# Annotated Walk-Through: A Minibinder for a Phage Head-Tail Connector Protein

The target was a phage gp6-like head-tail connector protein from an uncultured archaeon, possibly one domain of it. Proteins of this family help join a phage's head to its tail.

Target sequence: MATIFNTPQDVERAIAVIEWSRQYMEMNQAHISKIEYVQASLLLLRRAAGTTADLPEDRAQLVASTLKNCIKFHDLNSAEPIDPAWVSSLPALQGVRADWF

The binder was a minibinder of 88 residues.

Starting design: SLEPLFKGVSPENRKIIKELGEEAKEKMKERKKEFEKEKGRKASKEELEDLLGDSVFEVFDENKEKLPESDRMTFMRVLFRVPRGVIN

This is the structural model for those sequences.
């Protein structure tokens, strides 16, 4: 089991960030080849809503990679970047590469 | 098409992954059928996504040890893509 998030509110925020990317990808037909990662991560996090989302290692890796890429995707496509202080507060994301682009 | 997902995956493992994708699709069909029979109504989109997840992760956990670690992400992608047709 691995933990990415410090609080249940982090999980809720992660869902919102990933859902933004899902909607943008589908609405604009952009980077749709990554949609399965986004779909899988949303399912896992929504099931873990109200918790800190302790996940098996393979699922934690999927979620961490998806979130890191969705943060980058949001920052490239929106006038409002994701709060860098929040991103820095999640230690599990620090070594994750955002290389979907 | 599934072919872009299989870059770097051996022909033997592609066959295994494709067969398991179809297994997950069959499990999703059965879960949907039983769910709707028990509820007496059609499942919502949210309920279908949940059934999809149960089907996908069941097949993933039962079979991931049959594949090298490097193929597991391709396996997950196929498992989420193939059964999704049951939702549409």
């Amino acid at each position: 089991m691995a933990t990415i998030f410090n609080t249940p509110q982090d999980v809720e925020r992660a869902i919102a960030v990933i859902e933004w990317s899902r909607q943008y990808m589908e609405m604009n037909q952009a980077h749709i080849s990554k949609i399965e990662y986004v779909q899988a991560s949303l399912l896992l996090l929504r099931r873990a809503a109200g918790t800190t989302a302790d996940l098996p290692e393979d699922r934690a890796q999927l979620v961490a990679s998806t979130l890191k890429n969705c943060i980058k995707f949001h920052d490239l496509n929106s006038a409002e970047p994701i709060d860098p202080a929040w991103v820095s507060s999640l230690p599990a994301l620090q070594g994750v590469r955002a290389d979907w682009f | 098409s599934l072919e872009p997902l299989f870059k770097g995956v051996s022909p033997e493992n592609r066959k295994i992954i494709k067969e398991l994708g179809e297994e997950a699709k069959e499990k999703m069909k059965e879960r949907k059928k039983e769910f709707e029979k028990e509820k007496g109504r059609k499942a919502s989109k949210e309920e279908l996504e949940d059934l999809l997840g149960d089907s996908v992760f069941e097949v993933f956990d039962e079979n991931k040890e049959k594949l090298p670690e490097s193929d597991r992400m391709t396996f997950m992608r196929v498992l989420f893509r193939v059964p999704r047709g049951v939702i549409n």

All effects on binding described here, like the structures themselves, came from a structure prediction model; none was measured in a laboratory.

The site lay mostly on target helices, with a loop residue, Lys34, at one edge and Phe101 near the chain's end. It was chemically mixed. Leu43, Leu44, Leu62 and Ala40 offered greasy surface, Tyr37 and Trp100 offered aromatic rings, and charges were scattered between them: Glu36, Asp58 and Asp99 were acidic, Arg47 and Arg59 basic. The binder met this surface with its helices 3 and 4. Each step below tried one edit on the running best, the strongest predicted design so far.

## 1. R77W

The edit replaced a long, positive arginine on binder helix 4 with a bulky aromatic. The interaction made by the R77W variant was predicted to lose strength against the running best. The binder's Arg77 had paired its charge with the target's Glu36, hydrogen-bonded to the backbone of Ser33 and rested against Tyr37. Trp77 kept Tyr37 and leaned on Lys34, but lost Glu36 altogether. That loss may have outweighed the larger ring. The starting design was kept.

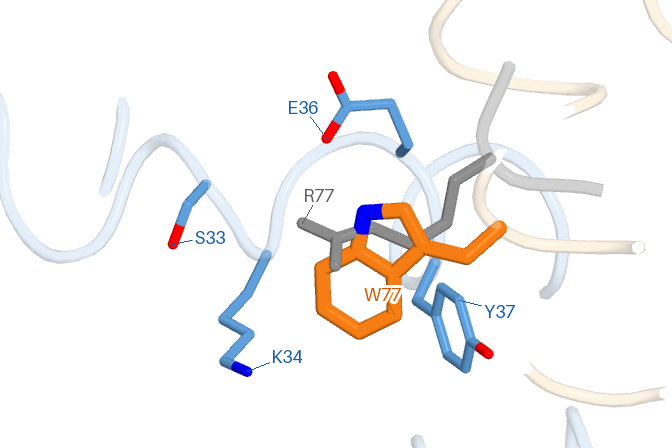
Close-up of R77W, with the old side chain gray, the new one orange and the target's Ser33, Lys34, Glu36 and Tyr37 blue. Only one of the repeated predictions is pictured each time, with dashes for its possible hydrogen bonds; a bond that most other predictions lack is treated as absent in the text.

## 2. F57A

This edit cut a large aromatic on binder helix 3 down to a single methyl group. The F57A variant's affinity for the target was estimated to be far lower than that of the running best. The binder's Phe57 had lain against the target's Leu44 and Arg59. The model could not place the variant reliably, so its new contacts cannot be read. Alanine probably offered too little apolar surface to hold this spot. The starting design stayed in place.

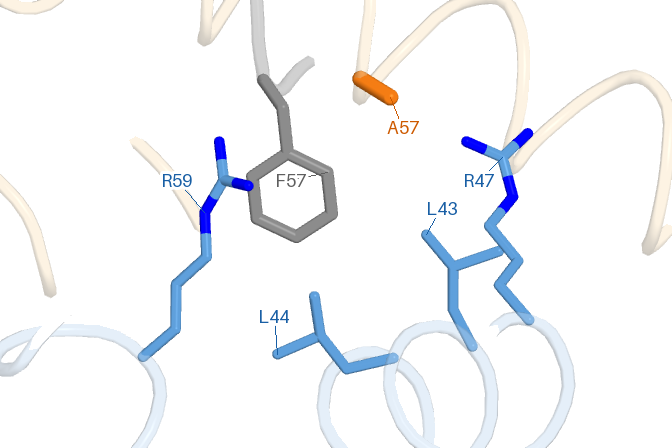
Close-up of F57A with the target's Leu43, Leu44, Arg47 and Arg59.

## 3. F80N

Here a polar side chain replaced an aromatic one on binder helix 4. By prediction, the F80N mutant should bind the target much less avidly than the running best. The binder's Phe80 had covered the target's Glu36, Ala40 and Leu43. No dependable placement came back for the variant. A likely reason for the drop is that asparagine, small and polar, suits the greasy Ala40 and Leu43 poorly. The edit was not carried forward.

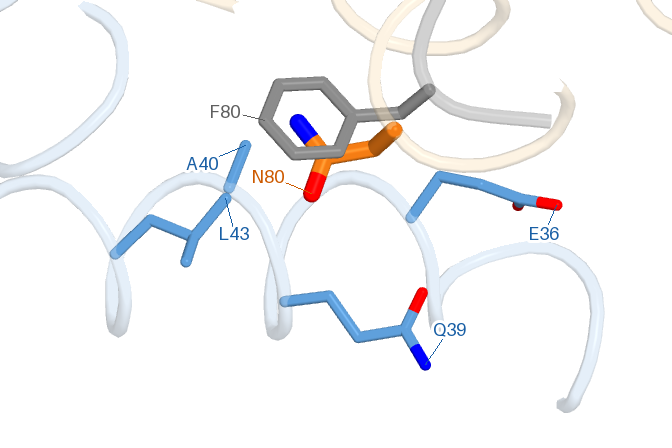
Close-up of F80N with the target's Glu36, Gln39, Ala40 and Leu43.

## 4. D61E

This edit kept the negative charge on binder helix 3 but lengthened the side chain by one carbon. D61E was predicted to leave the binder a much weaker one. The binder's Asp61 had paired with the target's Arg59. Glu61 still did so and also lay along it, but now sat close to the acidic Asp58. Elsewhere, the binder's Arg84 lost its contact with Gln39. These changes hardly account for so large a drop. The running best was unchanged.

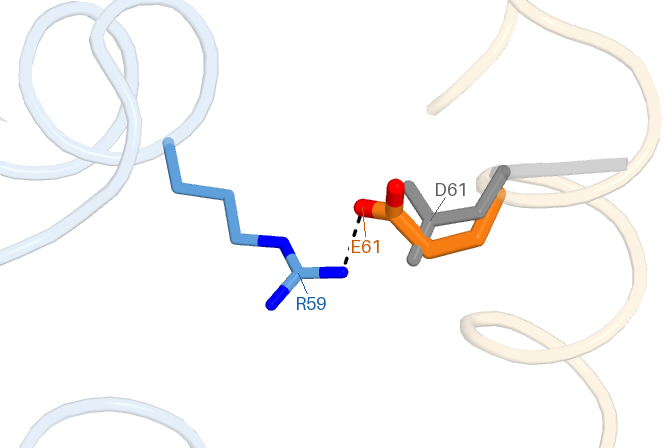
Close-up of D61E with the target's Arg59.

## 5. F80L

Position 80 was tried again, this time with an apolar side chain that lacks a ring. The interaction made by the F80L variant was predicted to lose a great deal of strength against the running best. Leucine is greasy, as the neighboring Ala40 and Leu43 of the target would seem to want, yet the model again gave no reliable placement. Together with F80N, this suggests that the size or the ring of phenylalanine mattered here, not its apolar character alone. Phe80 was retained.

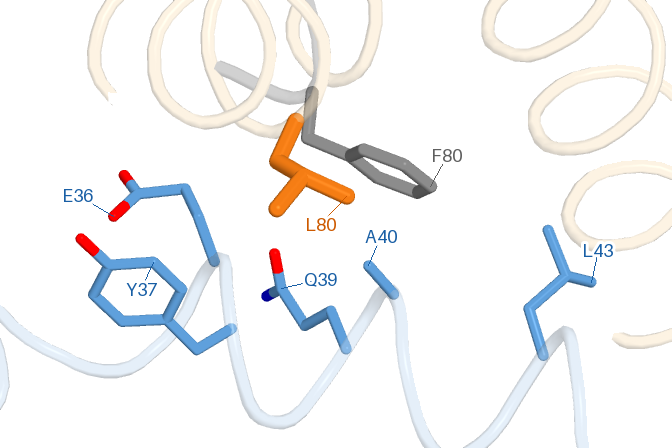
Close-up of F80L, laid onto the earlier design's pose, with the target's Glu36, Tyr37, Gln39, Ala40 and Leu43.

## 6. D54E

Again an aspartate on binder helix 3 became the longer glutamate. The D54E variant's affinity for the target was estimated to be lower than that of the running best. The binder's Asp54 had formed a salt bridge with the target's Arg47; Glu54 made only slight contact with it. The binder's Asp50 lost its own salt bridge and backbone hydrogen bond to the same arginine. Weaker charge pairing around Arg47 is the probable cause. Asp54 stayed.

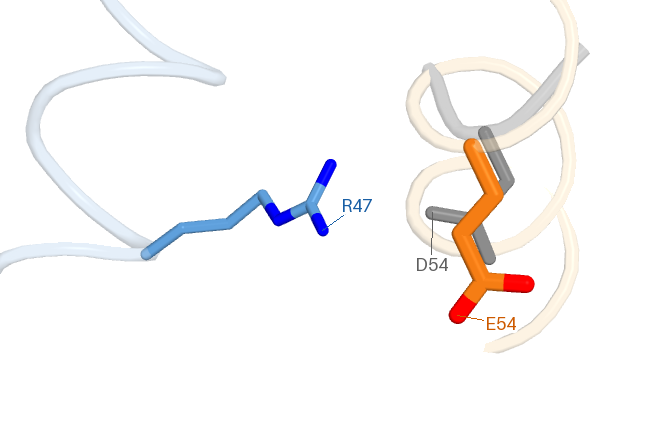
Close-up of D54E with the target's Arg47.

## 7. R77L

Position 77 returned with a medium-sized apolar side chain. By prediction, the R77L mutant should bind the target about as well as the running best. Leu77 gave up the salt bridge with the target's Glu36 and the hydrogen bond to Ser33, yet still rested against both Glu36 and Tyr37. The binder's Met73 also gained contact with Leu62. Keeping both neighbors may have made up for the lost charge pair. With no predicted gain, the edit was not carried forward.

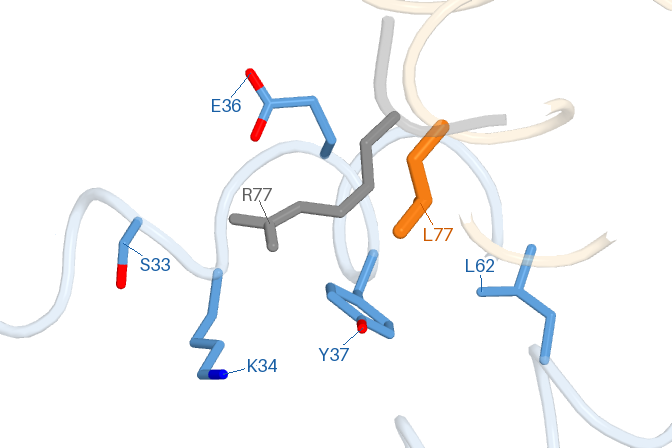
Close-up of R77L with the target's Ser33, Lys34, Glu36, Tyr37 and Leu62.

## 8. R77Y

A third side chain, tyrosine, was tried at the same place. R77Y was predicted to leave the binder a weaker one. Tyr77 touched the target's Tyr37 but, like Trp77 before it, lost Glu36. Leu77 had kept that contact and held level, so losing Glu36 is a plausible cause of the drop with both aromatics. The binder's Met73 also moved off Tyr37. The running best still carried Arg77.

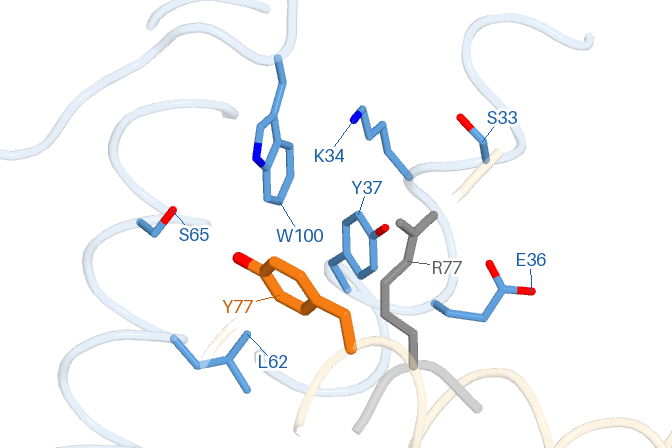
Close-up of R77Y with the target's Ser33, Lys34, Glu36, Tyr37, Leu62, Ser65 and Trp100.

## 9. D50E

Aspartate became glutamate once more, now near the start of the binding stretch of helix 3. The interaction made by the D50E variant was predicted to gain strength over the running best. Both the old Asp50 and the new Glu50 formed a salt bridge with the target's Arg47 and a hydrogen bond to it from the binder's backbone. The one listed gain was the binder's Met73 touching Leu62, which had also appeared in weaker variants. The contacts therefore do not explain the improvement. D50E became the running best.

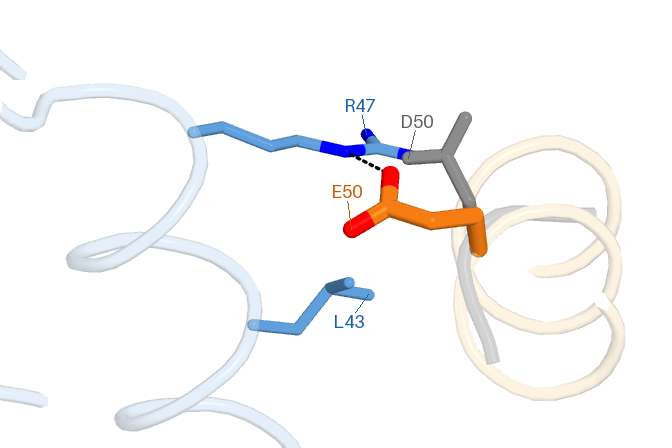
Close-up of D50E with the target's Leu43 and Arg47.

## 10. G53L

This edit gave a side chain to a position on binder helix 3 that had none. The G53L variant's affinity for the target was estimated to be higher than that of the running best. Gly53 had scarcely met the target, whereas Leu53 settled against Ala40, Leu43 and Leu44. The binder shifted, bringing its Glu49 to Gln39 and its Met73 to Lys34 and Trp100. New apolar contact with a greasy patch is the likeliest source of the gain. The running best now held D50E/G53L.

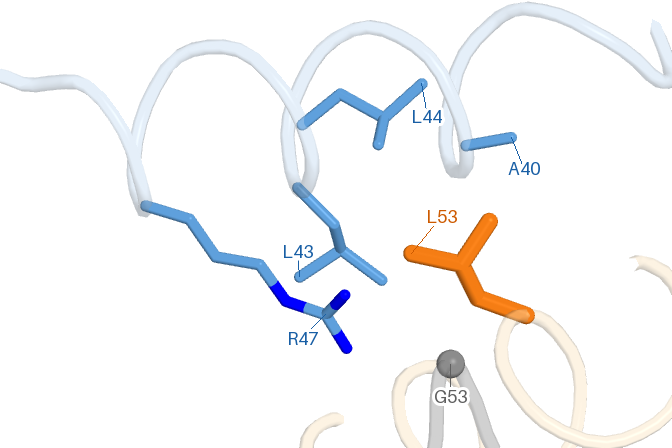
Close-up of G53L with the target's Ala40, Leu43, Leu44 and Arg47.

## 11. R84N

Near the end of binder helix 4, a long positive side chain gave way to a short neutral one. By prediction, the R84N mutant should bind the target much less avidly than the running best. Since the shift in the previous step, the binder's Arg84 had held no steady contact with the target, and Asn84 only grazed Gln39. The binder moved again, and its Leu53 lost Ala40 while gaining Arg47. Why this cost so much is not clear from the contacts. Arg84 was kept.

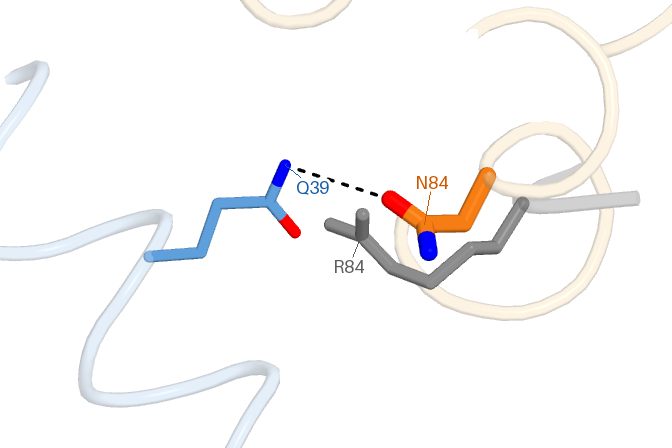
Close-up of R84N with the target's Gln39.

## 12. F60Y

This edit added a hydroxyl group to an aromatic ring on binder helix 3. F60Y was predicted to leave the binder a much weaker one. The binder's Phe60 had rested against the target's Asp58. Tyr60 did the same and added a hydrogen bond to it, so the local picture looked better, not worse. The binder shifted, however, and Leu53 again lost Ala40. The contacts leave the size of the drop unexplained. Phe60 remained.

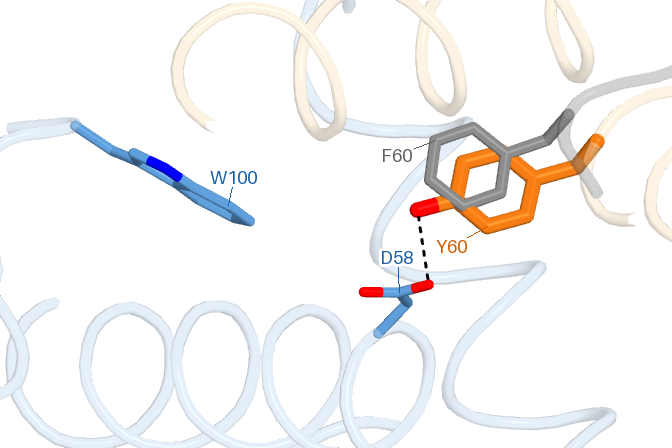
Close-up of F60Y with the target's Asp58 and Trp100.

## 13. K45R

One positive side chain replaced another on binder helix 3. The interaction made by the K45R variant was predicted to keep about the same strength as the running best. Neither Lys45 nor Arg45 had a steady contact with the target. An edit that preserves charge away from the interface would be expected to change little. The running best stood.

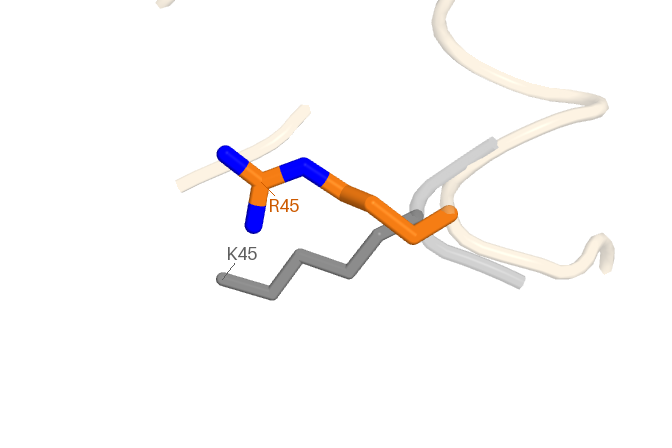
Close-up of K45R, where no target residue is near enough to be drawn.

## 14. R72Y

Early in binder helix 4, an arginine became a tyrosine. The R72Y variant's affinity for the target was estimated to be far lower than that of the running best. The binder's Arg72 had lain against the target's Trp100; Tyr72 had no steady contact. The binder shifted, and its Met73 left Lys34 while its Glu49 left Gln39. Losing the hold on Trp100 may have contributed. Arg72 was kept.

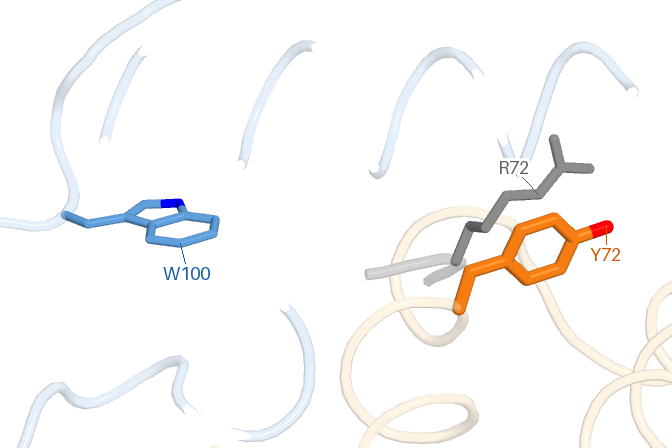
Close-up of R72Y with the target's Trp100.

## 15. M73N

Next door, a flexible apolar side chain became a short polar one. By prediction, the M73N mutant should bind the target about as well as the running best. The binder's Met73 had touched Lys34, Trp100 and Phe101. Asn73 kept only Phe101 but formed a hydrogen bond with Tyr37. That polar contact may have offset the lost apolar ones. Met73 stayed in the running best.

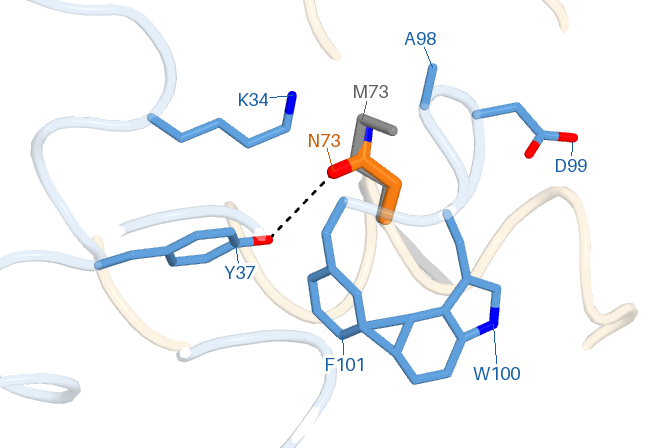
Close-up of M73N with the target's Lys34, Tyr37, Ala98, Asp99, Trp100 and Phe101.

## 16. F60G

Position 60 was revisited, this time with its side chain removed. F60G was predicted to leave the binder a much weaker one. Gly60 had no steady contact with the target, and the binder's Lys64 lost its salt bridge with Asp58 as the binder shifted. The missing ring probably mattered, since glycine has no side chain to cover the surface. Phe60 was retained.

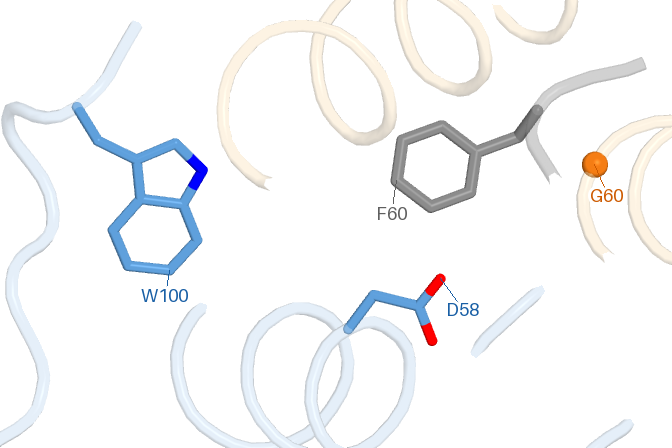
Close-up of F60G with the target's Asp58 and Trp100.

## 17. E49G

The last edit removed a side chain at the start of the helix 3 contact stretch. The interaction made by the E49G variant was predicted to lose a great deal of strength against the running best. The binder's Glu49 had rested against the target's Gln39; Gly49 just brushed Leu43. The binder shifted, and Met73 lost Lys34, Trp100 and Phe101. The loss of the Glu49 side chain probably played a part. Glu49 stayed.

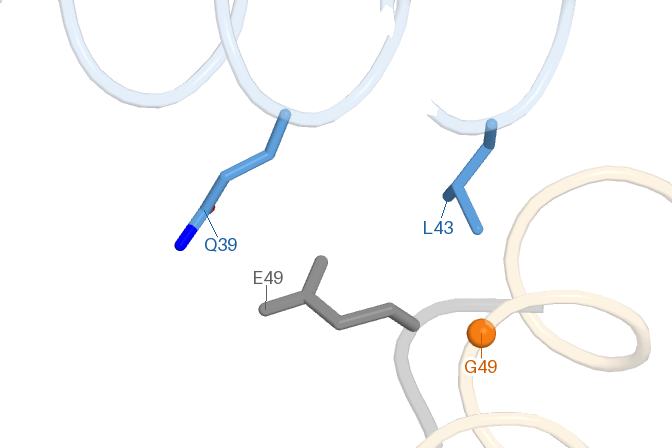
Close-up of E49G with the target's Gln39 and Leu43.

## The final design and what this target wants

The overall best was the design carrying D50E/G53L, predicted to bind far better than the starting design.

Final design: SLEPLFKGVSPENRKIIKELGEEAKEKMKERKKEFEKEKGRKASKEELEELLLDSVFEVFDENKEKLPESDRMTFMRVLFRVPRGVIN

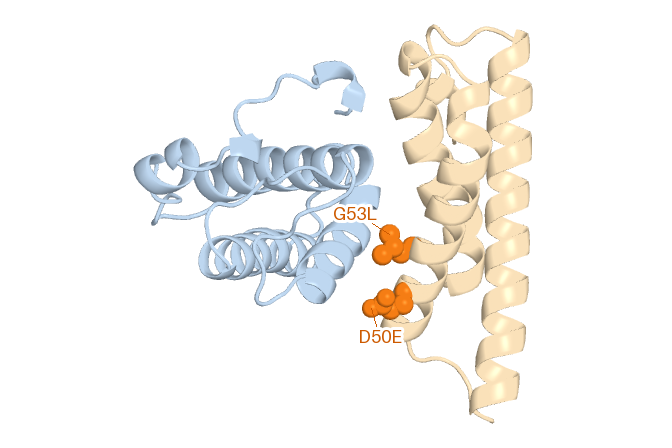
The whole final complex, with the target pale blue, the binder pale orange and the side chains that differ from the start shown as orange spheres.

The predictions favor a greasy core flanked by matched charges. On binder helix 3, leucine at 53 suits the target's Ala40, Leu43 and Leu44, and phenylalanine is favored at 57, where alanine fared far worse. Phenylalanine is also favored at 60, since both tyrosine and glycine were costly, and at 80 on helix 4, where neither asparagine nor leucine could stand in for it.

Acidic side chains suit the target's arginines, but their length matters: glutamate at 50 and aspartate at 54 for Arg47, and aspartate at 61 for Arg59. Swapping one acid for the other is therefore not a safe edit here. Glutamate at 49 is better kept than cut to glycine.

On helix 4, arginine at 72 is favored beside Trp100. Position 77 accepts arginine or leucine, but tryptophan and tyrosine, which lost Glu36, are best avoided. Position 73 tolerates methionine or asparagine, and position 45, away from the interface, accepts lysine or arginine. Arginine at 84 is worth keeping, although its contacts do not show why.